Nanobody variants against the ubiquitin-like domain of Otu1

The binder covers a stretch of β-strand, the loop after it and part of a neighbouring helix on the ubiquitin-like domain of Drosophila melanogaster ubiquitin thioesterase Otu1. All structures and binding effects described here are computed, not measured.

Target sequence: FSVKLKSKKGQFIVNDLNEHTTLGELKTKIVQATDIEATQLHVLVGYPPKPLDLSQQQEQRALKAVGINSGETLIVEEKAAPA

Starting nanobody sequence: QVQLVESGGALVQPGGSLRLSCAASGFTFSLYTMRWYRQAPGKEREWVAAINPRTRFTTYEDSVKGRFTISRDDARNTVYLQMNSLKPEDTAVYYCAADEAPGEGIIRINPPYLHWGQGTQVTVSS

Predicted structure:
């Protein structure tokens, strides 16, 4: 399946996803597409958009387990730096 | 030195089929997303189809889904567009285009920089 990324760096389609794809693997693709550092990623999913938990604890989970399905649109932002 | 040369444009009847080719040179073909665009008279150029390098996943504009098939032959540095069930609305100049993919399985929807061919005319008329 595929998902769409919307970001200030442009819009992208990430394809070649399947039932075995992990959140960590998707996170890598998001970094490649947007050039946003992994530690600065803020991702919203669903309607209404809700923050996706990108913590290390979630990285081995399948995309469907974290609520990402085929045709999903992800809003990808860079976190605001605290100082 | 990037060159994209389209061929295969013709006059065809409604319901007919046509295959376009685009020969590419001057870049590493296996790293590039290959695309087709078209421009009808008096309209803006619009995206038609794209095919990922290596993964070969395809995407299509809704009005051509099920009728058009994009494919690539990396050994010949060539991308194709098979057009079936052609309609008068498909009349346009068809352009081959390319941009370097950001990574495997990633396609830019509106790439800021594309290499372009010169176009090939497709006319669908009785």
């Amino acid at each position: 399946f595929s998902v769409k990324l919307k970001s200030k760096k442009g819009q992208f389609i990430v394809n070649d996803l399947n039932e075995h794809t992990t959140l960590g693997e998707l996170k890598t693709k998001i970094v490649q597409a947007t050039d946003i550092e992994a530690t600065q990623l803020h991702v919203l999913v669903g309607y209404p958009p809700k923050p996706l938990d990108l913590s290390q604890q979630q990285e081995q989970r399948a995309l469907k387990a974290v609520g990402i399905n085929s045709g999903e649109t992800l809003i990808v932002e860079e976190k605001a730096a605290p100082a | 030195q990037v060159q994209l040369v389209e061929s295969g444009g013709a006059l065809v009847q409604p319901g007919g089929s046509l295959r376009l080719s685009c020969a590419a040179s001057g870049f590493t073909f296996s790293l590039y997303t290959m695309r087709w665009y078209r421009q009808a008279p008096g309209k803006e150029r619009e995206w038609v189809a794209a095919i990922n390098p290596r993964t070969r996943f395809t995407t299509y504009e809704d009005s051509v889904k099920g009728r058009f098939t994009i494919s690539r032959d990396d050994a010949r540095n060539t991308v194709y567009l098979q057009m079936n069930s052609l309609k008068p609305e498909d009349t346009a100049v068809y352009y081959c285009a390319a941009d370097e993919a950001p990574g495997e399985g990633i396609i830019r929807i509106n790439p800021p920089y594309l290499h372009w061919g010169q176009g090939t005319q497709v006319t669908v008329s009785s």

Numbering runs sequentially along each chain rather than following an antibody scheme. In the binder's CDR3, G105, I107 and I109 form backbone hydrogen bonds with target N15, I13 and Q11, respectively, while I106 lies between target F12 and the helix. CDR2 meets target N15 and D16. Each trial mutates the working design, the best binder predicted so far, which is initially the starting nanobody.

Trial 1 combines P102M and I109H. P102 rests on target F12, and I109 lies against target K4, Q11, F12 and I13. The variant is predicted to be a much weaker binder than the working design. No reliable binding pose emerges, possibly because polar histidine suits the largely nonpolar contacts of I109 poorly.

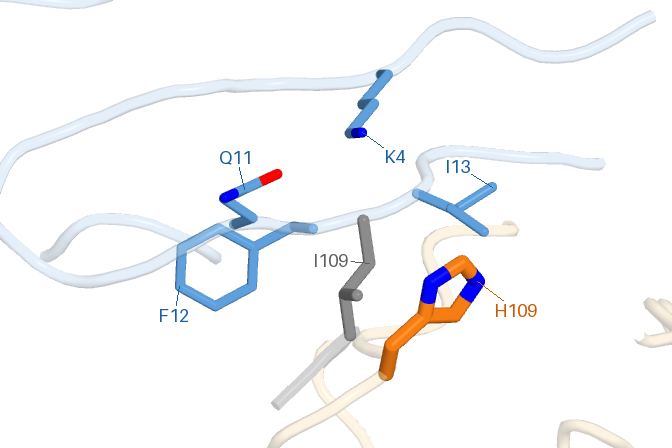
I109H overlaid on the earlier design's pose, with the old side chain gray, the new one orange and target K4, Q11, F12 and I13 blue. Throughout, dashed lines are the polar contacts of just the one model drawn; the text goes by what most predictions agree on, which may be fewer bonds.

Trial 2 introduces G105T and I106L. G105 pairs with the backbone of target N15, and I106 contacts target F12, K29, Q32 and A33. With these mutations, predicted binding appears greatly diminished. The binder cannot be placed with confidence. Threonine may restrict the loop's backbone, and leucine branches differently from isoleucine despite its equal size.

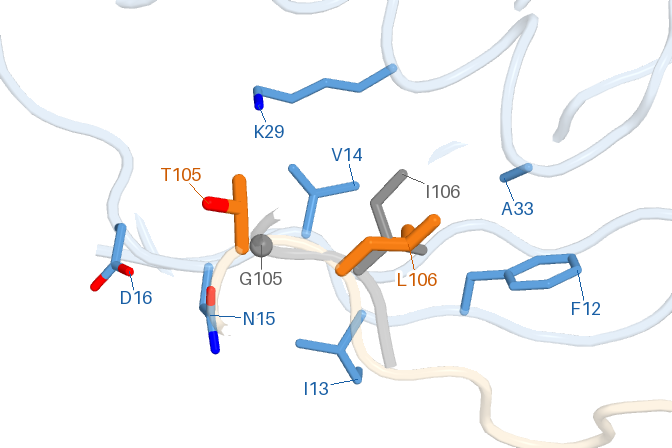
I106L and G105T near target F12, N15, K29 and A33.

Trial 3 makes F57H, where the phenyl ring covers target N15 and D16, and I106V, between target F12 and the helix. The computed effect on binding is a large reduction. The complex is too uncertain to assign contacts, but the shorter valine may leave a nonpolar space underfilled.

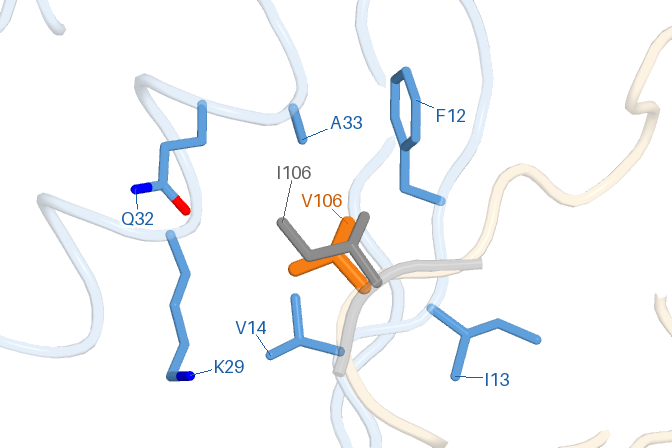
I106V beside target F12, K29, Q32 and A33.

Trial 4 applies G105S and I109A to residues that pair with target N15 and Q11, respectively. The variant's predicted affinity probably sinks far below that of the working design. No dependable pose is found. Alanine would give up most of the packing that I109 provides along the target strand, although serine may also contribute.

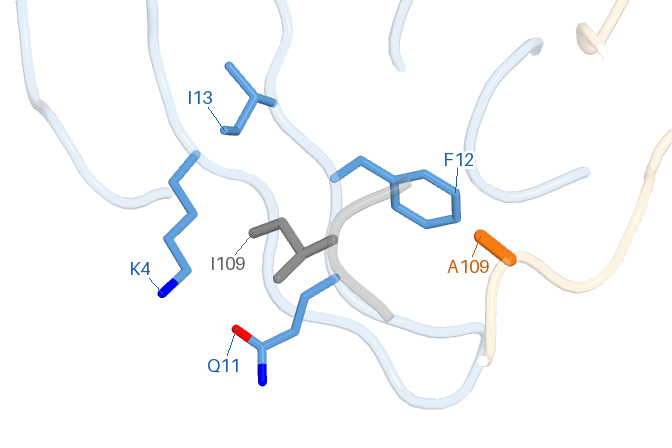
I109A overlaid on the earlier pose, with target K4, Q11, F12 and I13.

Trial 5 tests G103R and N110F, at residues that only graze target Q32 and Q11, respectively. The result is a far weaker predicted binder. R103 hydrogen-bonds to the backbone of target Q32, while F110 finds no lasting partner. Binder W47 and T59 gain packing against target I13, and F57 against target F1, but I106 and I109 lose target F12, and I109 also loses target K4. The new peripheral contacts apparently fail to repay the lost central packing.

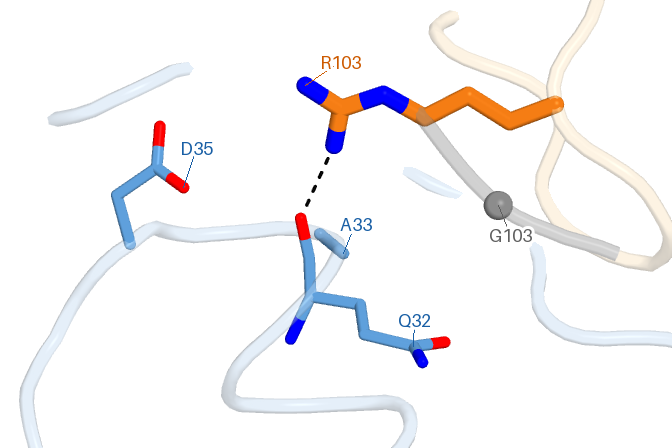
G103R with target Q32, A33 and D35.

Trial 6 pairs N52L with I106L. N52 hydrogen-bonds to target N15, and I106 sits against target F12 and the helix. In their presence, modelled binding appears sharply diminished. The binder's position is unresolved. Leucine's side chain cannot replace the hydrogen bond of asparagine, though I106L, shared with trial 2, could also be responsible.

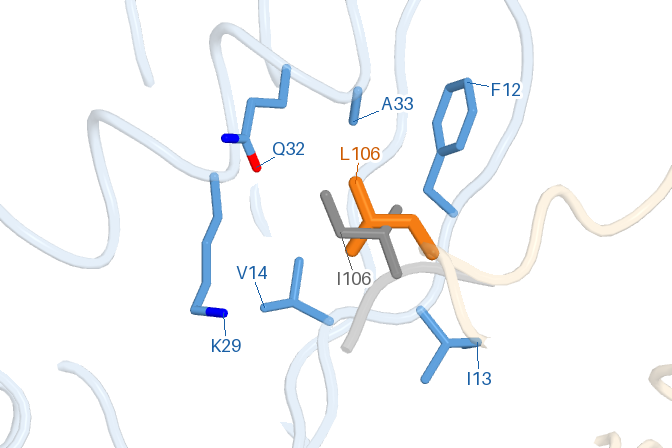
I106L among target F12, V14, K29, Q32 and A33.

Trial 7 introduces R56G and E104G. R56 has no persistent target contact, and the E104 backbone hydrogen-bonds to target K29. Judged against the working design, the predicted effect is a large reduction in binding. G104 keeps that bond and G56 remains out of contact, so the contacts do not explain the result. Added glycines might make the loops costlier to order.

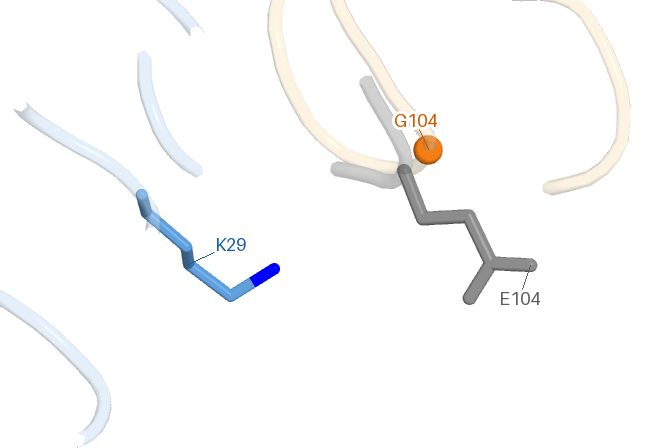
E104G next to target K29.

Trial 8 makes I106Y and I109L, changing both isoleucines that touch target F12. Computed affinity probably falls well below that of the working design. No trustworthy arrangement of the complex results. Tyrosine may be too bulky beside the helix, and leucine lacks the β-branching that favors an extended backbone.

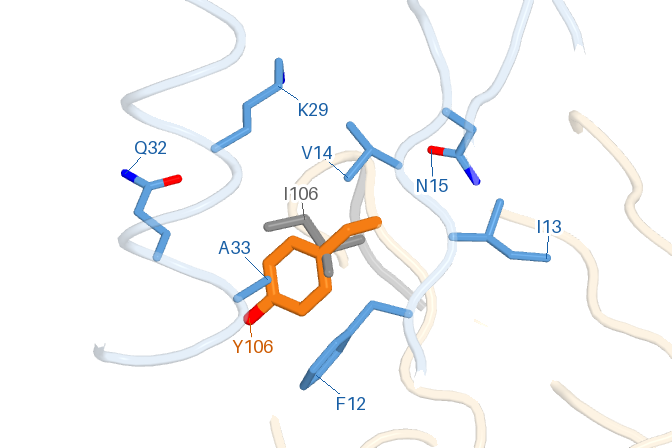
I106Y near target F12, N15, K29, Q32 and A33.

Trial 9 combines G105N, at the backbone partner of target N15, with I106F, which faces target F12 and the helix. This variant is expected to bind much more weakly. Its pose is uncertain, but enlarging adjacent residues plausibly crowds the space between the target's strand and helix.

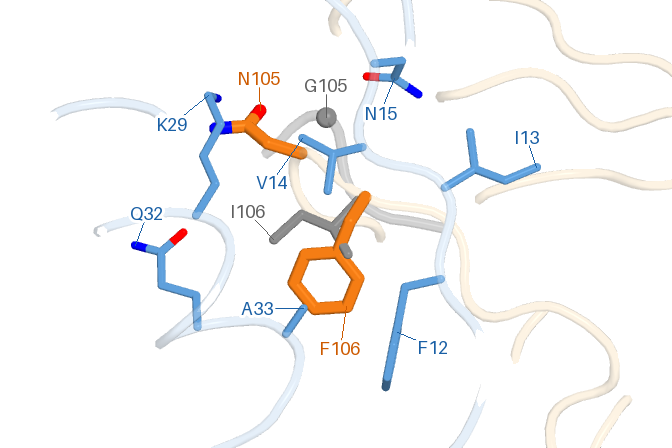
I106F and G105N with target F12, N15, K29 and A33.

Trial 10 tests F57H and G103F. F57 lies over target N15 and D16, and G103 brushes target Q32. With both mutations, predicted binding appears severely diminished. No new contacts can be reliably read. As in trial 5, replacing G103 may disturb the loop's shape, but F57H also accompanies the loss in trial 3.

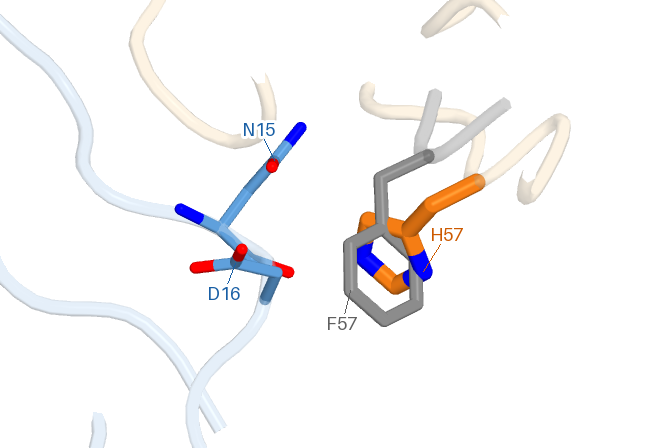
F57H beside target N15 and D16.

Trial 11 introduces F57W and T59M. F57 contacts target N15 and D16, while T59 scarcely reaches target I13. The predicted effect on binding is an improvement, and both mutations enter the working design. W57 packs against target N15 but no longer D16, and M59 now rests on target I13. The longer, nonpolar methionine plausibly buries that isoleucine better, although neither mutation is tested alone.

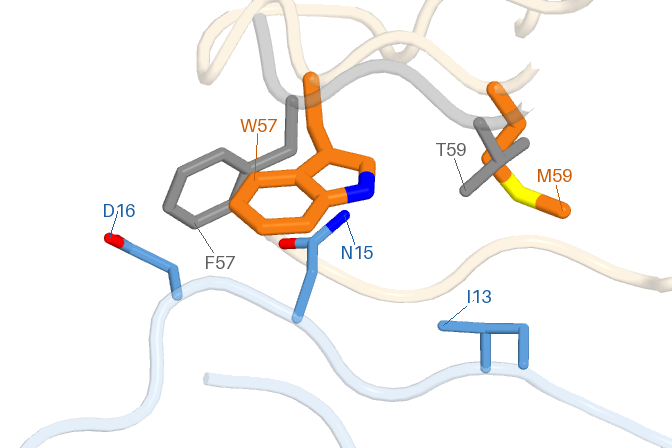
F57W and T59M with target I13, N15 and D16.

Trial 12 applies G103E and G105A to the glycines beside target Q32 and N15, respectively. Modelled affinity probably drops far below that of the new working design. The binder finds no convincing placement. The loop may need backbone angles that glycine adopts more easily than other residues.

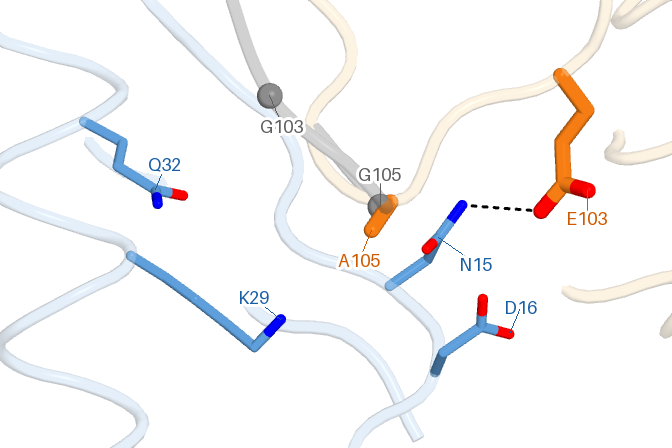
G105A and G103E near target N15, D16, K29 and Q32.

Trial 13 makes T55R and P102E. In the working design, T55 lightly touches target N15 and D16, and P102 contacts target F12. The variant is a weaker predicted binder. R55 makes no stable contact, and E102 lies against target F12 and A33. Binder I106 loses target Q32, while R108 packs against target K9 and hydrogen-bonds to its backbone. This brings positive charges together, which may offset the added bond.

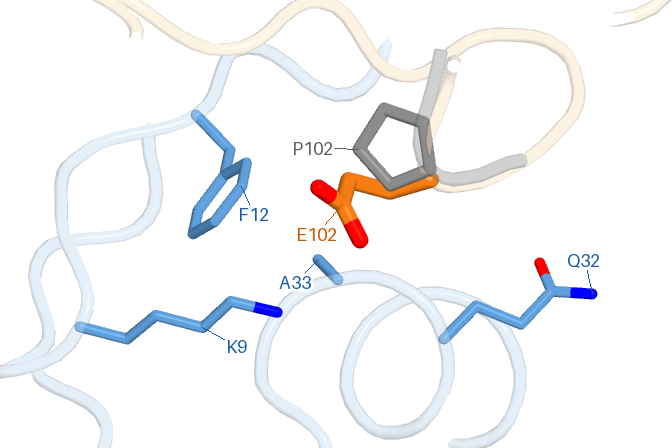
P102E with target K9, F12, Q32 and A33.

Trial 14 combines G105Y and R108G. G105 pairs with target N15, and R108 leans on target F12. In their presence, computed binding appears greatly diminished. No pose is well supported. Tyrosine may not fit where glycine sat, and G108 has no side chain to cover the target's aromatic ring.

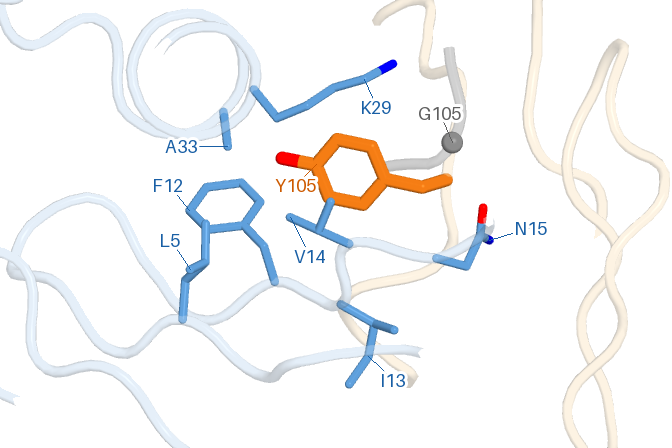
G105Y overlaid on the earlier pose, with target F12, V14, N15 and K29.

Trial 15 introduces W57F, a reversion, and R108V. W57 contacts target N15, and R108 target F12. The effect on predicted binding is an improvement, and both mutations are carried forward. F57 now touches target S2, I13 and N15, and V108 retains target F12. Binder T55 and the G105 backbone gain hydrogen bonds to target N15, while P102 leaves F12. Valine may favor the extended backbone, and the smaller ring may let CDR2 settle closer, but their shares cannot be separated.

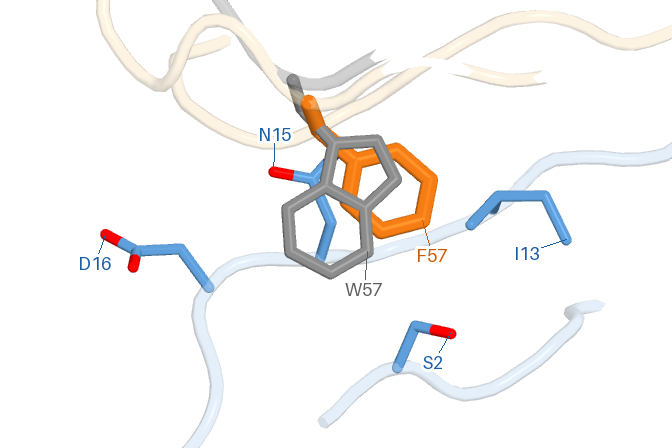
W57F among target S2, I13, N15 and D16.

Trial 16 tests G105T and V108Q. G105 hydrogen-bonds to target N15, and V108 covers target F12. The variant's predicted affinity probably sinks far below the working design's. T105 keeps the backbone pairing, packs against target N15 and D16, and hydrogen-bonds to target K29. Q108 still touches target F12, as P102 does again. However, the extra bond from position 105 to target N15 disappears, as do those from T55 to target N15 and E104 to target K29. A side chain at 105 may disrupt this polar network.

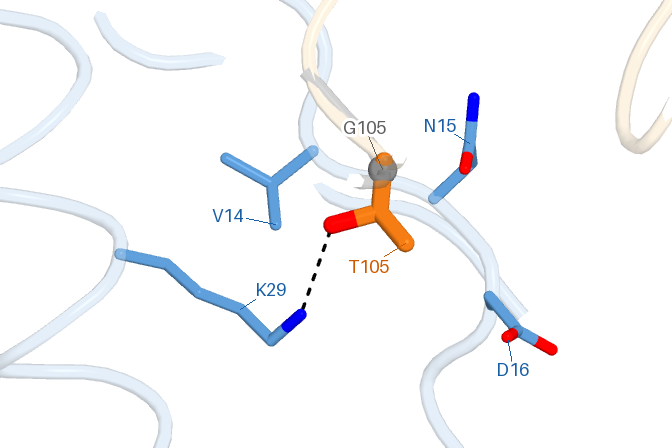
G105T with target V14, N15, D16 and K29.

Trial 17 makes T55S and V108R. T55 hydrogen-bonds to target N15 and touches D16, and V108 lies on target F12. This variant is modelled as a weaker binder. S55 hydrogen-bonds to target D16 instead, and both R108 and P102 contact target F12. The loss could reflect the redirected bond, the removal of valine's β-branching, or both.

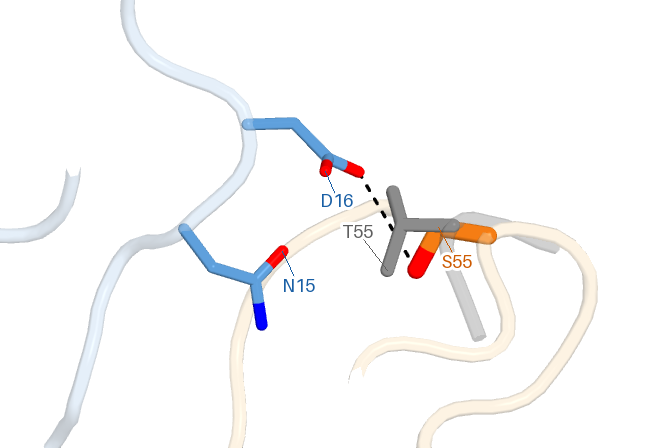
T55S beside target N15 and D16.

Trial 18 pairs T55H with G105T, at residues that both hydrogen-bond to target N15. With these mutations, predicted binding appears much diminished. The complex has no reliable geometry, perhaps because both larger residues crowd target N15.

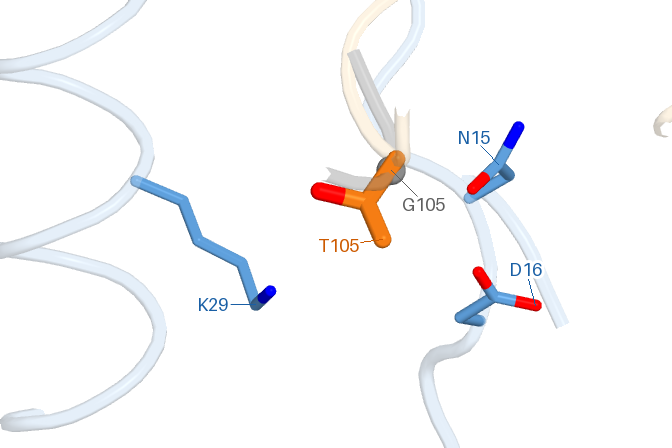
G105T near target N15, D16 and K29.

The best design overall comes from trial 15 and differs from the start only by T59M and R108V. It is predicted to bind far better than the starting nanobody, with moderate confidence in the modelled interface.

Final sequence: QVQLVESGGALVQPGGSLRLSCAASGFTFSLYTMRWYRQAPGKEREWVAAINPRTRFTMYEDSVKGRFTISRDDARNTVYLQMNSLKPEDTAVYYCAADEAPGEGIIVINPPYLHWGQGTQVTVSS

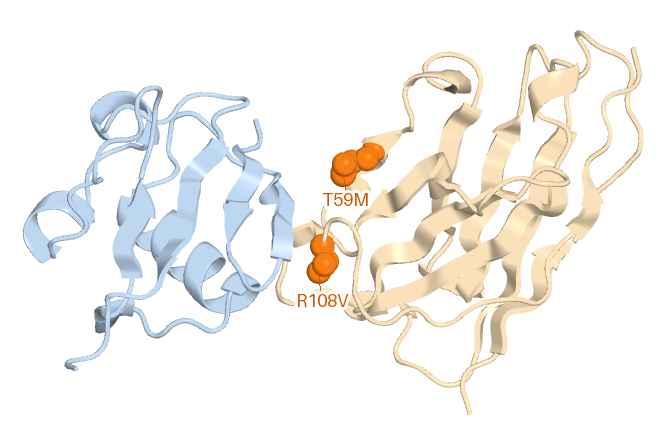
The final complex, with the target pale blue, the binder pale orange and the T59M and R108V side chains as orange spheres.

The predictions favor a binder whose CDR3 backbone, at positions 105, 107 and 109, pairs with target N15, I13 and Q11. They favor glycine at 105, isoleucine at 106 between target F12 and the helix, and isoleucine at 109 along the strand. Every variant altering one of these three fares far worse, even with conservative substitutions, although each carries a second mutation.

Around this core, the preferred combination is a long nonpolar methionine at 59 over target I13 and a compact valine at 108 on target F12. Small hydrogen-bonding side chains, N52 and T55, engage target N15 alongside the ring of F57, and the E104 backbone holds target K29. The predictions argue against resizing or reshaping the central isoleucines, adding side chains at 103 or 105, introducing glycines at 56 and 104 together, and placing bulky residues at 55.